The target is a pyridoxamine 5'-phosphate oxidase family protein from Collinsella: MRPMRLIKRQVTDADTIKNIVDSAQVLHVGAMDGDGMFVVPVNYGYRWHKKQDGAESLSLYLHSAREGRKAEAFFAGGTGGVRVAIELEEDRGNITGTFACAYSRSYRSIMGSGIVFAVDDPSEKEQALRLIMAHAAPDMPSPVFMPDALARVAIFRIDVDTLSAKERAPKQ

The starting design is a 71-residue minibinder: MTARELVSALFGDISEFSDEAIELIYRLLREGDEEAQRELERRGLAQTIDGLVFIKLPSGEPALVFNLDDQ

Computed backbone of the complex, before any changes:
């Protein structure tokens, strides 16, 4: 049995990058604290912003308990934020139609970095939760948010400033 | 303030909830009662998504009520 040959290549197409952000399910965030480096998986929402020069930038949103290693590391940045690494991965599934293709997977990934900030504005927190829920739980109706519950949720925004994308696909 | 009055003040029209459902919601809100949460979920009146607890209002809309800090 010969496995299907796969190749990796850099992806620079903006629409392809947007599709990876939309289709990935888990955001991995790499961070640093006094005890060293760590990585956490989180559900996420996202928003694209147009800049004055017409280029687009990405913000990622996540929610968290207000306590714990992740929350402490992200709060430590204060108004200046703290740099984090990010990874998003789209698993495009098995290639169907042949016995050998069940062992071959194609995927696309984004690696990058950005600055994480705590979100304090209640309106932005609500918008962030709506974005997170729309992405992570698209079948759920849009929620109602109690002010007291919203106040208790920690929301973080990662403003992404460095991205690279790669694809592993069957050789043509 | 009764449990129904408290829950109504927070969520608006909850007239379709039974007194038992209201008591379970009250226990969840005031005590973080995990047994009440599980019973509400069994009844289809609550769900937990990524550590966030939502009550299903009579309108069908989910309402965020609690963040379980121990996830």

The site centers on a target loop running from Met140 to Met146. Binder Pro62 and Leu64, in strand 3, form backbone hydrogen bonds with Val144 of this loop. Binder Ile49 and Phe54 cover target Met133 and Met140, while Leu10 and Phe11 of helix 1 meet target Met146. Binder Asp50 hydrogen-bonds to target Asn43 and His63.

All structures and changes in binding are computed, and none has been confirmed by measurement. Each mutant is compared with its parent, the best design up to that point.

## Mutant 1: N67S

There is reason to expect that N67S makes binding neither stronger nor weaker. Binder Asn67, in strand 3, only grazes target Arg152 and Val153. Serine lies just as loosely against target His63, Ser64, Ala65 and Val153, so little seems to be lost or gained. The parent stays.

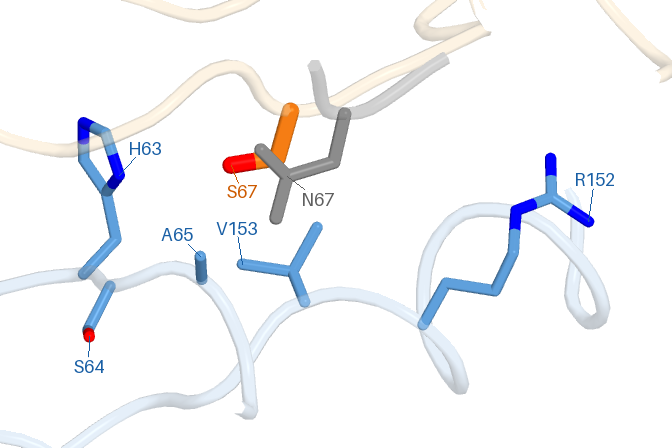
N67S near target His63, Ser64, Ala65, Arg152 and Val153, with the old side chain gray, the new one orange and the target blue. These views use one predicted model apiece and draw its polar contacts as dashes; the description keeps to bonds found in a majority of the models.

## Mutant 2: L52T+L64W

For L52T+L64W, the prediction is reduced binding. Binder Leu52, in strand 2, rests on target His63, and Leu64 fits against target Phe145 and Ala149. The mutant cannot be placed reliably on the target. Threonine may be too short or tryptophan too bulky, but their effects cannot be separated. Neither is kept.

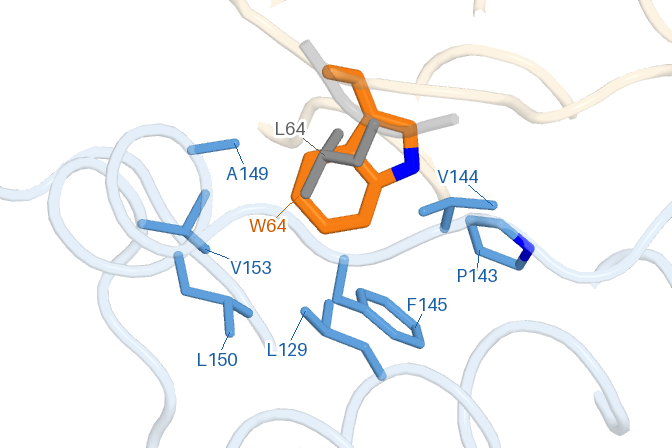
L64W among target Leu129, Val144, Phe145 and Ala149.

## Mutant 3: L64V+D69I

With L64V+D69I, association is predicted to be less favorable than for the parent. No dependable binding geometry emerges. Valine may fall short of target Phe145 and Ala149, while isoleucine removes the charge from a binder loop residue that lay against target Ala65. Either could be responsible, and both are dropped.

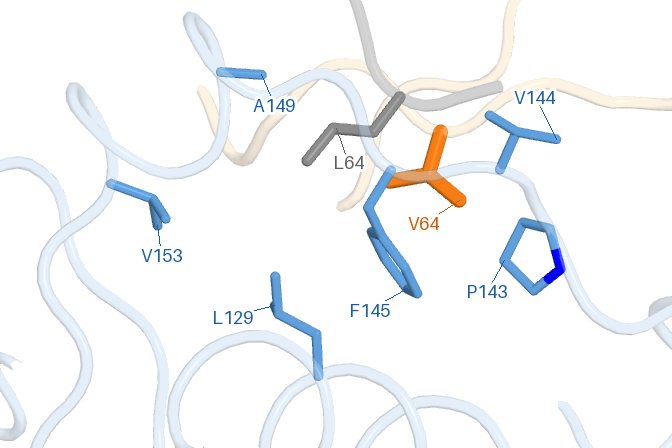
L64V beside target Val144, Phe145 and Ala149.

## Mutant 4: S8A+L10I

S8A+L10I is expected to leave binding about the same. Position 8 of binder helix 1 makes no lasting target contact with either side chain. Ile10 only brushes target Met146, where leucine packed against it, which suggests that this leucine contact contributes little. The parent is retained.

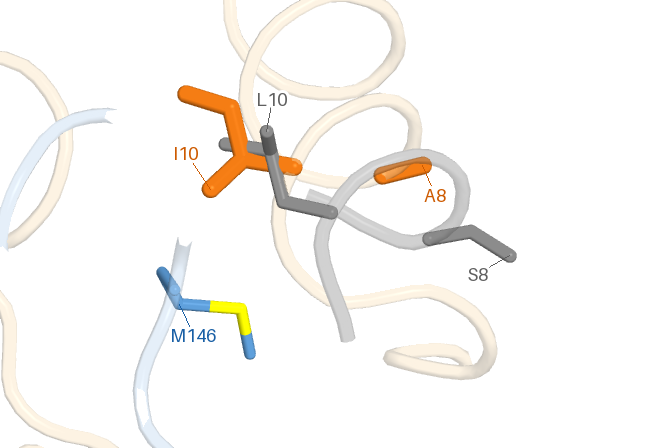
S8A and L10I with target Met146.

## Mutant 5: I49E+V65D

The prediction for I49E+V65D is weaker binding. Binder Ile49, in strand 1, sits on target Met133, Ala137 and Met140, and Val65, in strand 3, lightly touches target Ala149. The mutant's placement is uncertain. A plausible cause is the cost of stripping water from carboxylates beside these nonpolar residues. Both replacements are discarded.

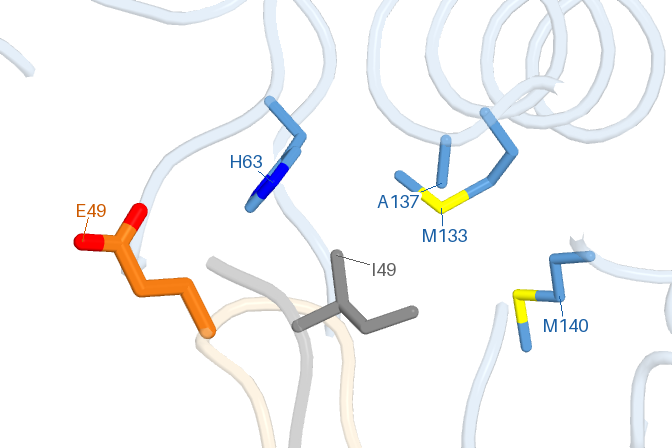
I49E, laid onto the parent's pose, near target His63, Met133, Ala137 and Met140.

## Mutant 6: E61Y+P62H

For the binder carrying E61Y+P62H, modelled association is disfavored. In the parent, Glu61 lies against target Val144, and Pro62 nestles along target Met140 through Pro143. The mutant has no reliable pose. Losing the compact proline ring may disturb both that fit and the backbone pairing with Val144, although tyrosine could also contribute. The parent stands.

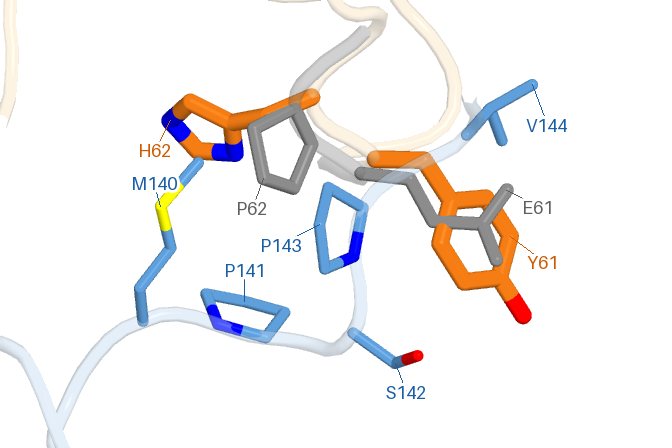
E61Y and P62H along target Met140 through Val144.

## Mutant 7: L64I

L64I alone is expected to weaken binding, and no well-defined complex results. Isoleucine matches leucine in size but branches closer to the backbone, so the fit against target Phe145 and Ala149 probably depends on shape as well as hydrophobicity. The tryptophan and valine mutants are consistent with this reading. Binder Leu64 stays.

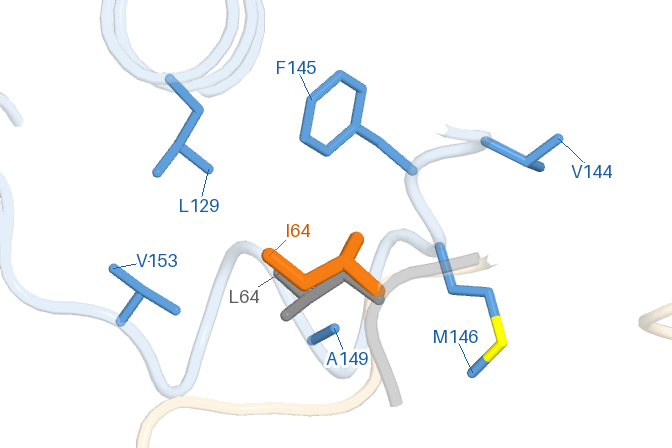
L64I among target Val144, Phe145, Met146 and Ala149.

## Mutant 8: L10Y+F66A

For L10Y+F66A, the prediction is enhanced binding. Binder Tyr10 packs against target Asp148, whereas leucine met Met146. In strand 3, Ala66 gives up the phenylalanine's faint contacts with target Ala149 and Arg152. Elsewhere, binder Asn67 gains a hydrogen bond to the backbone of target Ser64, while Ile49 and Asp50 lose packing on target Ala137 and His63, respectively.

Tyrosine's reach and polar tip may suit the aspartate, but neither replacement is tested alone. Both enter the new parent.

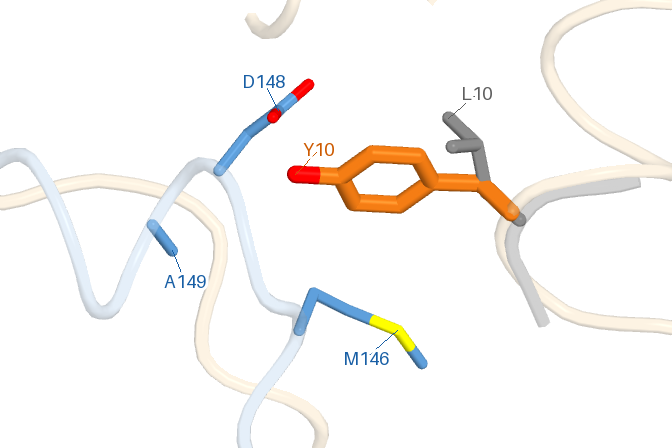
L10Y beside target Met146, Asp148 and Ala149.

## Mutant 9: P62V+L64I

With P62V+L64I, computed association is less favorable than for the parent, and the binder cannot be positioned with confidence. Valine removes the ring that fitted target Met140, Pro141 and Pro143. However, L64I was already unfavorable alone, so this mutant says little about position 62. Neither replacement is kept.

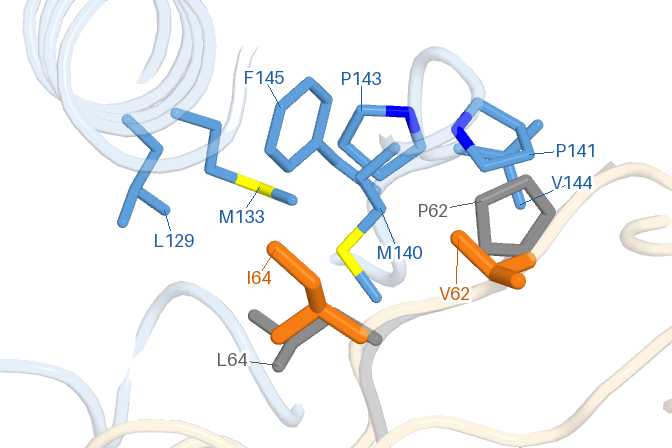
P62V and L64I near target Met140, Pro141, Pro143, Val144 and Phe145.

## Mutant 10: Q47R+N67M

There is reason to expect that Q47R+N67M makes binding much stronger. Binder Gln47, in strand 1, had no steady partner, but arginine forms a salt bridge with target Asp139. Met67 trades the asparagine's hydrogen bond for packing on target Ala65 and Val153. Binder Leu64 adds a backbone hydrogen bond with target Met146, and Asp70 meets target Ser64. In exchange, binder Ile49 leaves target Met133, and Asp50 loses its hydrogen bonding to target His63.

Charge pairing and nonpolar contact at separate parts of the site may both help. The pair is carried forward.

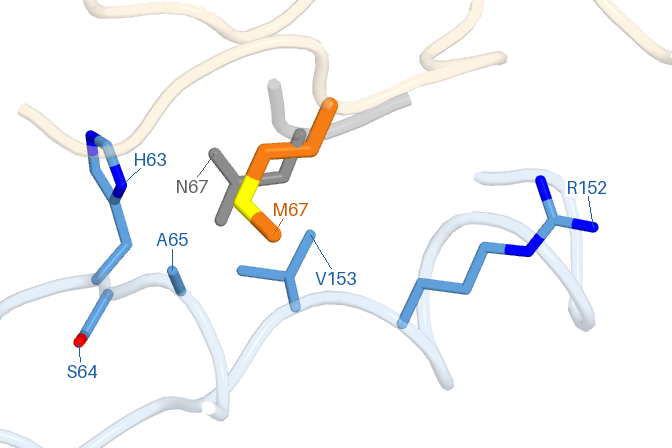
N67M with target Ser64, Ala65, Arg152 and Val153.

## Mutant 11: F11V+Q71L

The prediction for F11V+Q71L is essentially unchanged binding. The smaller Val11 scarcely reaches target Met146. At the binder's C-terminus, Gln71 lay against target Val42 and His63 and hydrogen-bonded to the backbone of Asn43 and His63, whereas leucine rests on target Pro41.

Binder Tyr10 shifts from target Met146 and a hydrogen bond with Asp148 to Ala149 and Arg152. Binder Ala9 meets target Asp148, and the Arg47 salt bridge is lost. These changes may roughly cancel, and the parent stays.

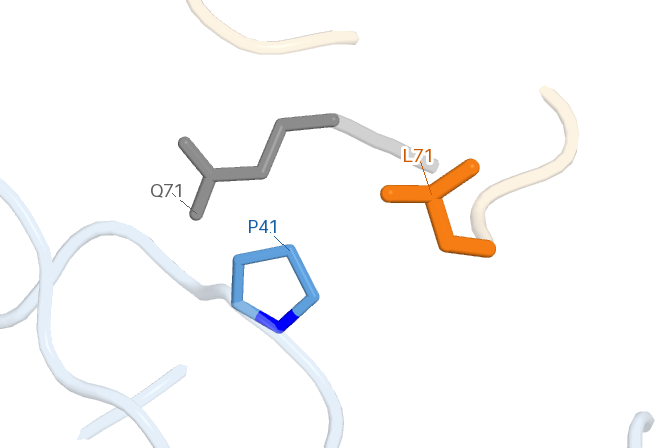
Q71L near target Pro41, with the parent laid onto the mutant's pose.

## Mutant 12: L6W

For the binder carrying L6W, predicted association is favored over the parent. Neither leucine nor tryptophan at this helix 1 position makes steady contact with the target, so the contacts do not explain the result. An effect on the binder's own packing is possible. Trp6 is kept.

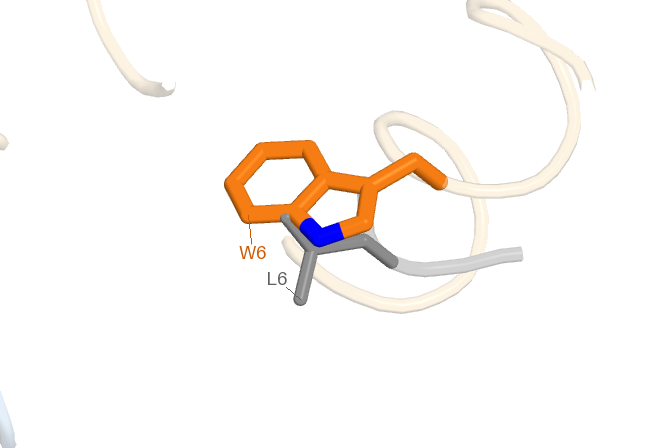
L6W, with no target residue close enough to be drawn.

## Mutant 13: Y10W

Y10W is expected to make binding much weaker. Binder Tyr10 lies against target Met146 and Asp148 and hydrogen-bonds to the aspartate. Tryptophan keeps only the Met146 contact, as leucine once did. This single replacement suggests that a well-placed hydroxyl matters more here than aromatic bulk. Tyr10 remains.

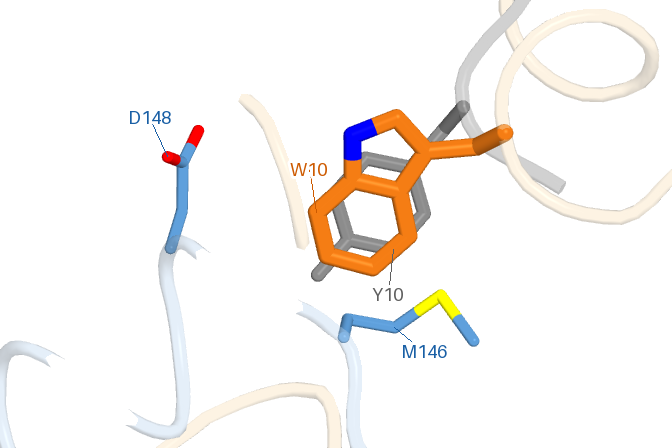
Y10W beside target Met146 and Asp148.

## Mutant 14: R47Q+M67N

For the reversion R47Q+M67N, the prediction is reduced binding. Gln47 loses the salt bridge to target Asp139, and Asn67 keeps target Val153 but releases Ser64 and Ala65. The binder's tail also loses contacts, including a salt bridge from Asp70 to target Lys70. Renewed contacts of binder Asp50 with target His63 and of Glu61 with target Val144 apparently do not compensate. The result supports Arg47 and Met67 as a pair, and both stay.

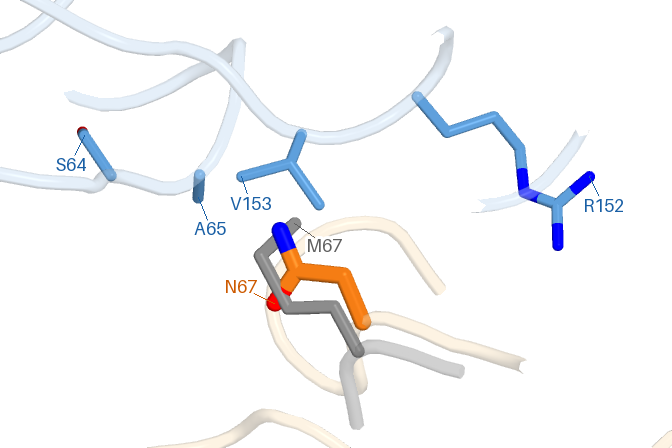
M67N with target Ser64, Ala65, Arg152 and Val153.

## Mutant 15: Q37R+E61V

With Q37R+E61V, modelled association is favored over the parent. Position 37, in binder helix 3, has no stable target contact before or after. Val61 packs against target Val144, which this parent's glutamate only skims. Binder Asp50 regains its hydrogen bond and packing with target His63, while Asp70 loses target Ala65 and Lys70.

Valine suits both a strand and a nonpolar neighbor, which may explain the gain, although Arg37 could act indirectly. Both are kept.

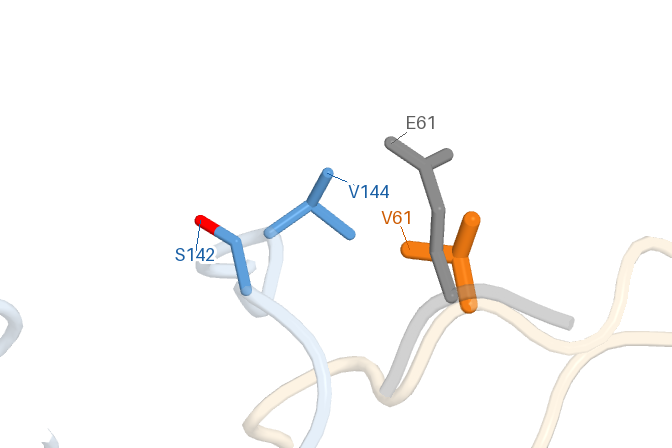
E61V beside target Ser142 and Val144.

## The resulting design

The best design carries L6W+L10Y+Q37R+Q47R+E61V+F66A+N67M. Its interface is modelled with confidence, and it is predicted to bind far better than the starting design.

Its sequence is: MTAREWVSAYFGDISEFSDEAIELIYRLLREGDEEARRELERRGLARTIDGLVFIKLPSGVPALVAMLDDQ

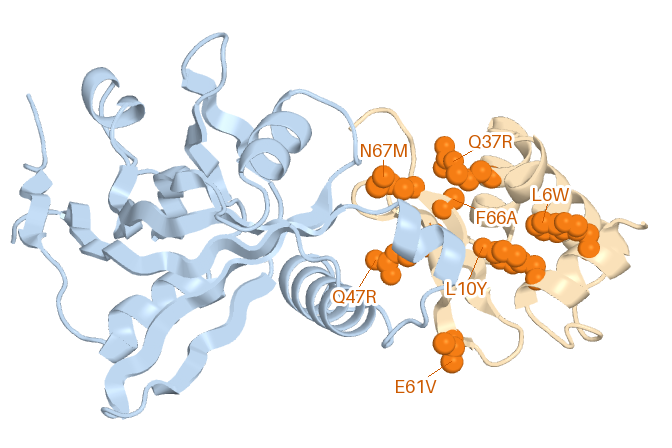
The final complex, with the target pale blue, the binder pale orange and the side chains that differ from the start as orange spheres.

The predictions favor a binder strand that pairs with the backbone of target Val144 and Met146, with proline at 62 and, most clearly, leucine at 64. Nonpolar side chains at binder positions 49, 52 and 54 cover the patch around target Met133 and Met140. The favored designs also place Val61 on target Val144 and Met67 on target Ala65 and Val153, though each was tested only alongside another replacement. Trp6 is favored without an evident interface role.

Polar partners complete the site: binder Tyr10 for target Asp148, Arg47 for target Asp139, and Asp50 for target Asn43 and His63. The predictions argue directly against tryptophan at 10 and isoleucine at 64. With less certainty, because the evidence comes from paired replacements, they also discourage resizing Leu64, replacing Pro62 and putting acidic side chains at 49 and 65.